The target was a phosphoribosyltransferase, with this sequence: MKIRNYSWNDFDAAVMASQRPEGKSLYGLPRGGLIFAVALSHKYNLPLIDYPDSHTILIDDIADKGKNIYKARQQFGLLTAVVLVKRHSCRASNILFIEEVKTEDWIVFPWENKEKAQEDYRQYISRK

The starting nanobody, numbered sequentially along its chain, was: QVQLVESGGGLVQAGDSLTLSCAASGRSISRYTMGWFRQHPGKEREFVASIKWSGNSTYYADSVKGRFTISRDDVKNMVYLQMNSLKPEDTAVYYCAASDSEGFVRYAEDIDYWGQGTQVTVSS

Predicted complex (target, then binder):
Amino acid sequence: MKIRNYSWNDFDAAVMASQRPEGKSLYGLPRGGLIFAVALSHKYNLPLIDYPDSHTILIDDIADKGKNIYKARQQFGLLTAVVLVKRHSCRASNILFIEEVKTEDWIVFPWENKEKAQEDYRQYISRK
Amino acid sequence: QVQLVESGGGLVQAGDSLTLSCAASGRSISRYTMGWFRQHPGKEREFVASIKWSGNSTYYADSVKGRFTISRDDVKNMVYLQMNSLKPEDTAVYYCAASDSEGFVRYAEDIDYWGQGTQVTVSS
């Protein structure tokens, strides 16, 4: 298991490679999903909303086990999700993704504090 | 099982163009995300470009964006890398790569099938 740094350049490339979400509004899952949702909102002129409806697309940064998406779906209905990164082992349905990762490598996004993220990773590995 | 064979590498001068080809066999690539990686002497393989199996969406490493173009021909089972404005820094062994993912794959560890590689050398 390695640390993989996801750069701002990687983020820009992912937004460029994205397709317009098929919906009328976007809901970003806090916290990292908000950053991608803002980028998609600007690119495709789609409103960001505080309370999803049946035409809303959920936006997140990573779908690891899908817990945040699952939790949002329990509250707001079976909405399509769009993420930057999907882990291959994530079995949740109806997730569109820019990139897939098949390993268990730790991904650090550019908006995260790098020292804190590396410390969290070391603590996680030390428990294994 | 997919087998990948690269061709088109060689020695060129800085500023030249070169087209790499990747012939796939064993299965149709129509359901595979295809890509190119390269390996500089003494370094790990690095991502160059990827093209999804649907919609012809492409994804490029920052170092090659605007100069390289990936394309695919699923009927001929071929993938191409058009390399323009070549620089000495582009000198590497170039590998064709395939993944059964629906999204882009940028990490060598996530690739399912590799070609044997073709050498590109750019002299100054």
């Amino acid at each position: 298991m390695k640390i993989r740094n996801y750069s701002w350049n990687d983020f820009d490339a992912a937004v460029m490679a994205s397709q317009r979400p098929e919906g009328k509004s976007l809901y970003g899952l806090p916290r990292g999903g908000l950053i991608f949702a803002v980028a998609l909102s600007h690119k495709y002129n789609l409103p960001l909303i505080d309370y999803p409806d049946s035409h809303t697309i959920l936006i997140d940064d990573i779908a690891d086990k899908g817990k945040n998406i699952y939790k949002a779906r329990q509250q707001f209905g079976l909405l399509t999700a769009v993420v930057l990164v999907k882990r291959h082992s994530c079995r949740a349905s109806n997730i569109l993704f820019i990139e897939e990762v098949k390993t268990e490598d730790w991904i650090v996004f550019p908006w995260e504090n790098k020292e804190k993220a590396q410390e969290d990773y070391r603590q996680y590995i030390s428990r294994k | 099982q997919v087998q990948l064979v690269e061709s088109g590498g060689g020695l060129v001068q800085a500023g030249d163009s070169l087209t790499l080809s990747c012939a796939a066999s064993g299965r149709s690539i129509s359901r595979y995300t295809m890509g190119w990686f390269r390996q500089h002497p003494g370094k790990e393989r690095e991502f160059v470009a990827s093209i999804k199996w649907s919609g012809n969406s492409t994804y490029y490493a920052d170092s090659v964006k605007g100069r390289f173009t990936i394309s695919r021909d699923d009927v001929k089972n071929m993938v191409y890398l058009q390399m323009n404005s070549l620089k000495p820094e582009d000198t590497a062994v170039y590998y064709c790569a395939a993944s059964d993912s629906e999204g882009f794959v940028r990490y060598a560890e996530d690739i399912d099938y590799w070609g044997q590689g073709t050498q590109v050398t750019v002299s100054s």

All structures and binding changes below were computed predictions, and none was checked by experiment.

## Step 1: D110Y

D110Y in CDR3 left predicted binding about the same. The binder's Asp110 had formed a salt bridge with target Arg4. Tyrosine gave that up but kept packing and hydrogen bonding along the target's Val101 to Thr103. New CDR2 contacts may have offset both the missing bridge and lost contacts with target Glu100. The starting design remained the incumbent.

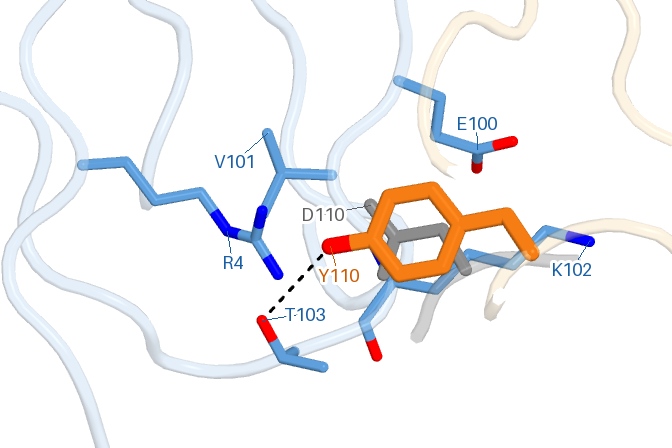
D110Y beside target Arg4, Val101, Lys102 and Thr103, with the old side chain gray, the new one orange and target residues blue. Each close-up shows one of several predicted models, with close polar atoms joined by dashes; a bond that most other predictions lack is treated as absent in the text.

## Step 2: G103Y

G103Y in CDR3 brought a predicted loss and was dropped. The binder's Gly103 had only grazed target Phe97 and Ile98, and the tyrosine variant could not be placed reliably. A ring may not have fitted there, or the loop may have needed glycine's backbone freedom.

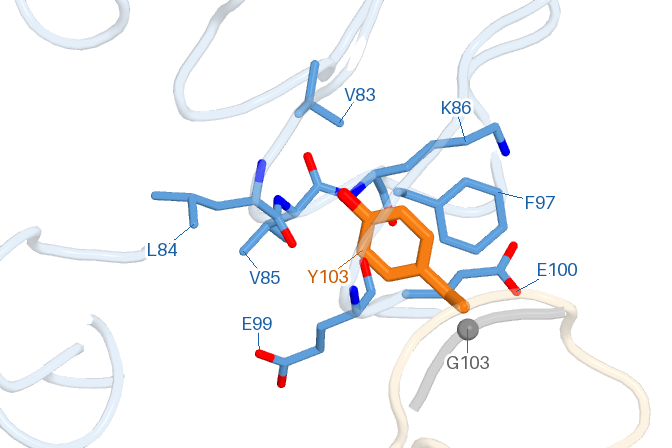
G103Y laid onto the incumbent's pose, near target Lys86, Phe97, Glu99 and Glu100.

## Step 3: Y107N

A predicted loss followed Y107N in CDR3, so the incumbent stayed. The binder's Tyr107 had rested against target Arg4 and Val101. Asparagine, small and polar, probably could not replace that broad surface, though its own contacts were uncertain.

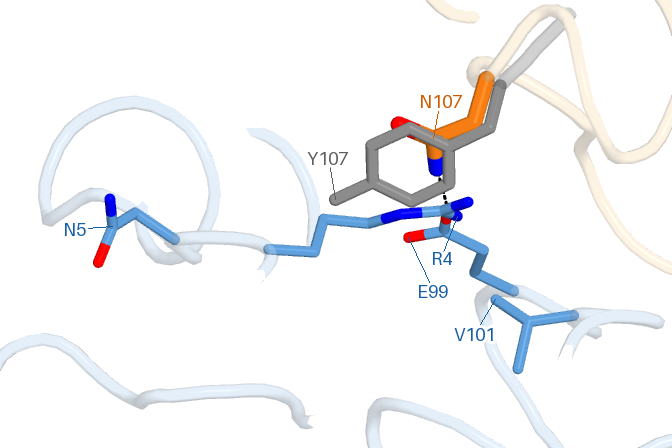
Y107N with target Arg4, Asn5, Glu99 and Val101.

## Step 4: S101T

S101T in CDR3 gave a predicted gain and became the incumbent. Like serine, threonine hydrogen bonded to target Glu100 and packed against it. The contacts did not explain the gain, since some disappeared elsewhere, including the salt bridge from binder Asp100 to target Lys102. The branched side chain may have steadied the loop.

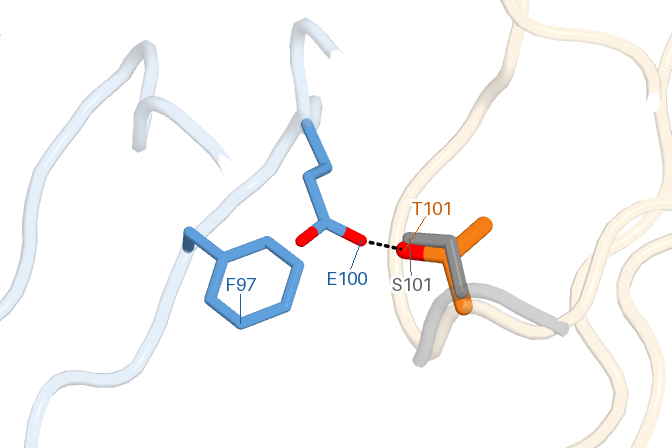
S101T next to target Phe97 and Glu100.

## Step 5: G55T

G55T in CDR2 made no real difference to predicted binding and was not kept. Threonine packed against target Gln19, which glycine had scarcely reached, and binder Arg106 regained packing with target Glu99. The added contact apparently counted for little.

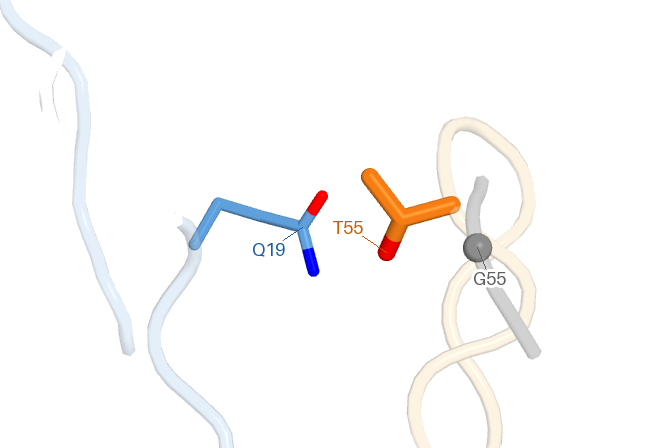
G55T beside target Gln19.

## Step 6: R31K

Predicted binding held level with R31K in CDR1, and the incumbent stood. Neither arginine nor lysine made lasting contact with the target, and the mutation preserved the charge.

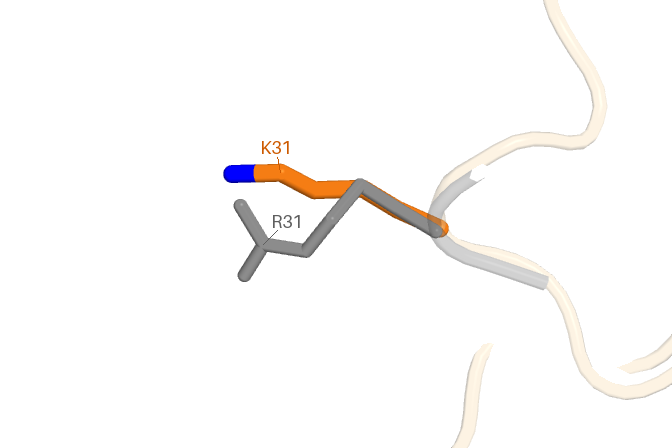
R31K, with no target residue near enough to draw.

## Step 7: D100G and R106L

Together, D100G and R106L in CDR3 caused a large predicted loss and were discarded. The binder's Asp100 had only brushed target Glu100 and Lys102, whereas its Arg106 had formed salt bridges with target Asp10 and Glu99. The variant had no dependable pose. Leucine could not have paired with those acids, but glycine might also have loosened the loop, so neither mutation could be blamed alone.

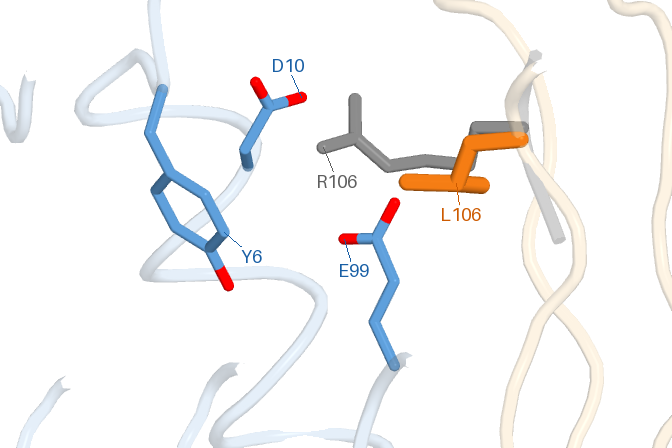
R106L overlaid on the incumbent's pose, with target Tyr6, Asp10 and Glu99.

## Step 8: F104M and Y107T

The CDR3 pair F104M and Y107T produced a large predicted loss, leaving the incumbent in place. The binder's Phe104 had packed against target Ala17 and Ile98, its backbone hydrogen bonded to that of Ile98, while its Tyr107 lay against target Arg4. Removing both rings plausibly stripped away important packing, but the new pose was uncertain and F104M was never tried alone.

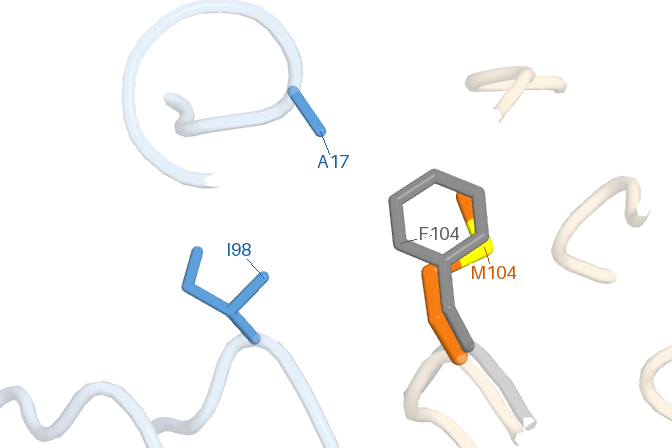
F104M with target Ala17 and Ile98.

## Step 9: G103A and D110N

Combining G103A and D110N in CDR3 led to a large predicted loss, and neither was retained. No reliable pose emerged. Alanine added a methyl group near target Phe97, Ile98 and Glu99, and asparagine removed the charge that had paired with target Arg4. Since tyrosine had shed that charge harmlessly, alanine was the likelier cause, although asparagine might have lacked tyrosine's compensating contacts.

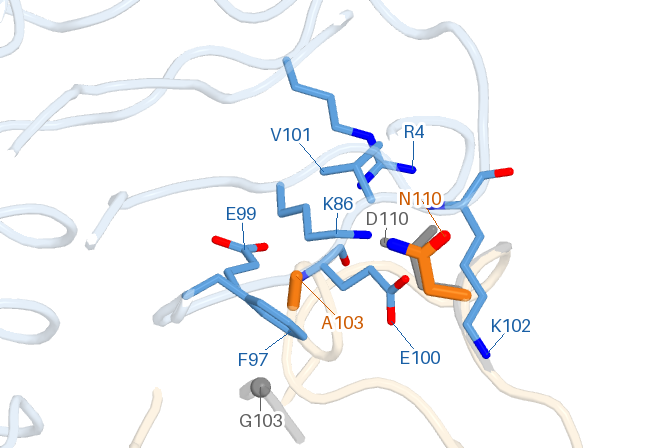
G103A and D110N laid onto the incumbent's pose, near target Arg4, Phe97, Glu99 and Lys102.

## Step 10: T58A and E109D

T58A in CDR2 with E109D in CDR3 yielded a predicted gain, and both were carried forward. Binder position 58 had no persistent target contact before or after. The shorter Asp109 kept the salt bridge to target Lys2, despite lying near the like charge of target Asp105. Elsewhere, binder Phe104 recovered a backbone hydrogen bond with target Glu100, and binder Arg106 packed against target Glu99 again. The loop may have seated better, through either mutation or both.

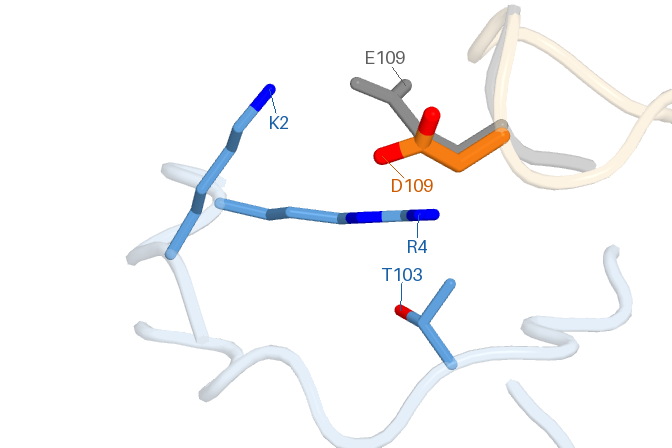
E109D with target Lys2, Arg4 and Thr103.

## Step 11: Y59W

Y59W in CDR2 delivered a large predicted gain and became the incumbent. Tyrosine had hydrogen bonded to target Asp10 and touched Ala13. Tryptophan gave up that bond but spread across the target's helical Asp10, Ala13 and Ala14 and reached its Ile98. Binder Arg106 also gained packing against target Asp10. Small alanines leave room on a helix face, and the larger ring probably covered this nonpolar patch more fully.

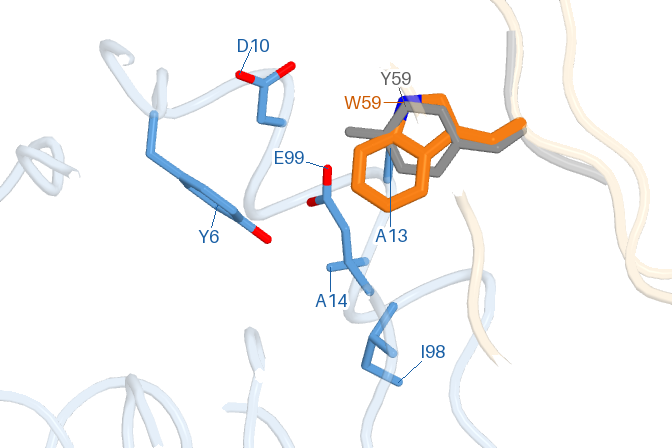
Y59W among target Asp10, Ala13, Ala14 and Ile98.

## Step 12: D110E

D110E in CDR3 came out as a predicted loss and was set aside. Glutamate preserved the salt bridge to target Arg4 and the contacts with target Val101 and Lys102. However, binder Phe104 lost its backbone bond to target Glu100, and binder Arg106 its packing against target Glu99. The extra methylene may have nudged the loop out of place.

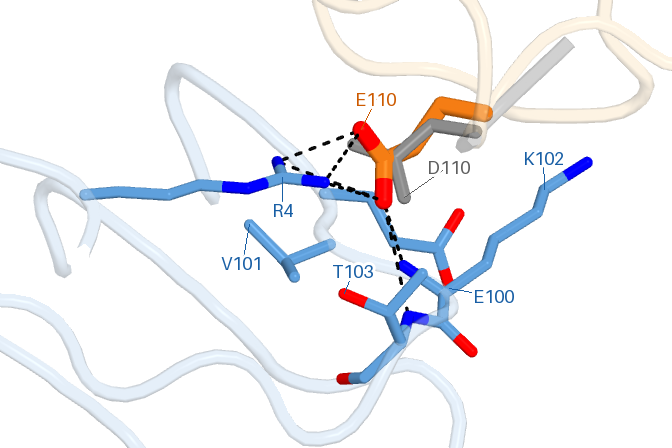
D110E beside target Arg4, Val101 and Lys102.

## Step 13: G103E

With G103E in CDR3, the predicted loss was large, and glycine stayed. Its light contact with target Phe97 and Ile98 gave way to an uncertain pose. Repulsion from nearby target acids was possible, but crowding or backbone strain would also account for the earlier tyrosine result.

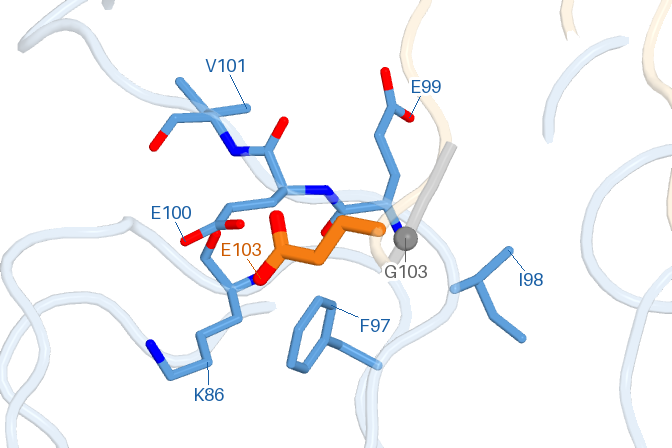
G103E superimposed on the incumbent's pose, near target Phe97, Ile98, Glu99 and Glu100.

## Step 14: G103I

G103I in CDR3 resulted in a large predicted loss and was rejected. Isoleucine might have seemed a match for the target's hydrophobic Phe97 and Ile98, yet no trustworthy pose appeared. Aromatic, acidic and aliphatic replacements had all lost, suggesting a constraint on space or backbone shape.

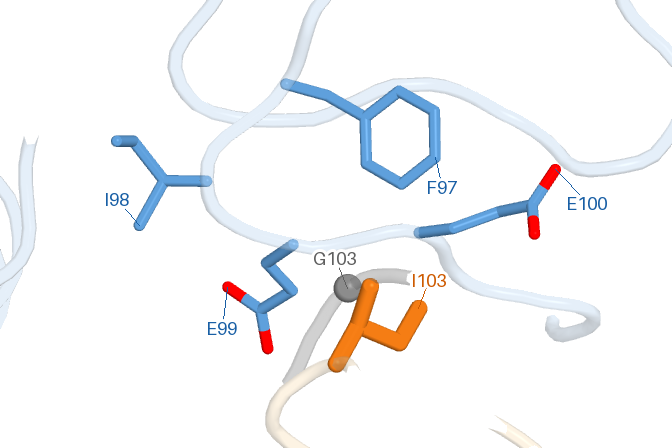
G103I with target Phe97, Ile98, Glu99 and Glu100.

## Step 15: G103I and Y107E

Pairing G103I with Y107E in CDR3 gave a large predicted loss, so the incumbent held. Glutamate could in principle have paired with target Arg4, where the binder's Tyr107 had packed, but the variant could not be confidently positioned. Because G103I alone had lost heavily, the effect of Y107E remained unclear.

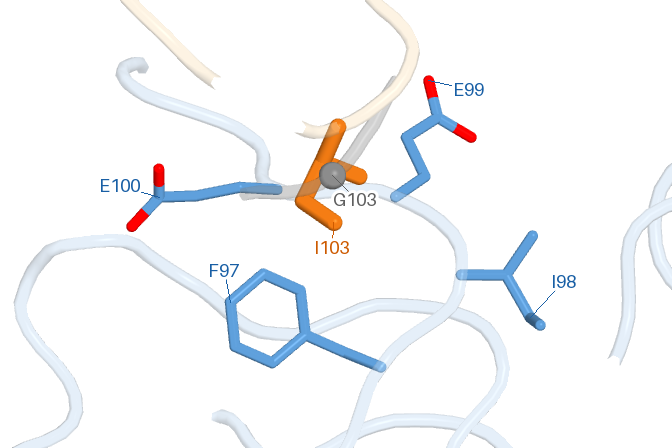
G103I from the double mutant, beside target Phe97 through Glu100.

## The resulting design

The best design carried T58A, Y59W, S101T and E109D. It showed a large predicted gain over the start and had a confidently modelled interface.

Its sequence was: QVQLVESGGGLVQAGDSLTLSCAASGRSISRYTMGWFRQHPGKEREFVASIKWSGNSAWYADSVKGRFTISRDDVKNMVYLQMNSLKPEDTAVYYCAASDTEGFVRYADDIDYWGQGTQVTVSS

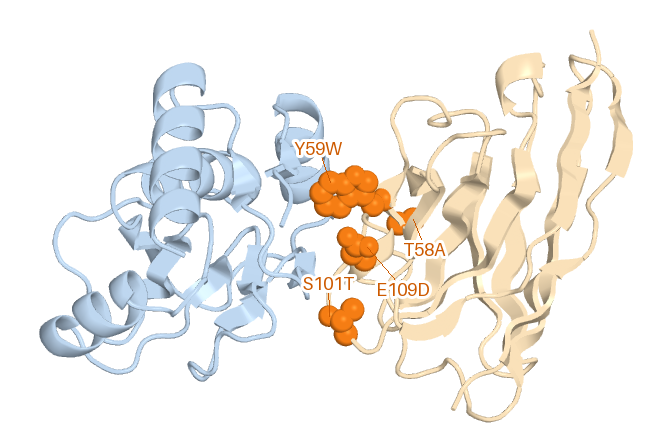
The whole final complex, with the target pale blue, the binder pale orange and the changed side chains as orange spheres.

## What the predictions favored

The predictions favored a broad aromatic side chain, tryptophan, at binder position 59, against the target's helix and Ile98. CDR3 carried most of the remaining interface. Its Phe104 packed against target Ala17 and Ile98 while pairing with the target backbone, and its aromatic Tyr107 lay on target Arg4. Threonine was preferred to serine at binder position 101.

Complementary charges accompanied this packing: binder Arg106 met target Asp10 and Glu99, while binder Asp109, Asp110 and Asp112 met target Lys2, Arg4 and Lys102, respectively. At binder position 110, aspartate did better than glutamate, although tyrosine was tolerated in the starting design.

The predictions argued against shrinking binder Tyr107 to a small polar residue, and against the paired mutations that removed binder Phe104 or Arg106. Most consistently, they favored leaving binder Gly103 alone, however little it appeared to touch.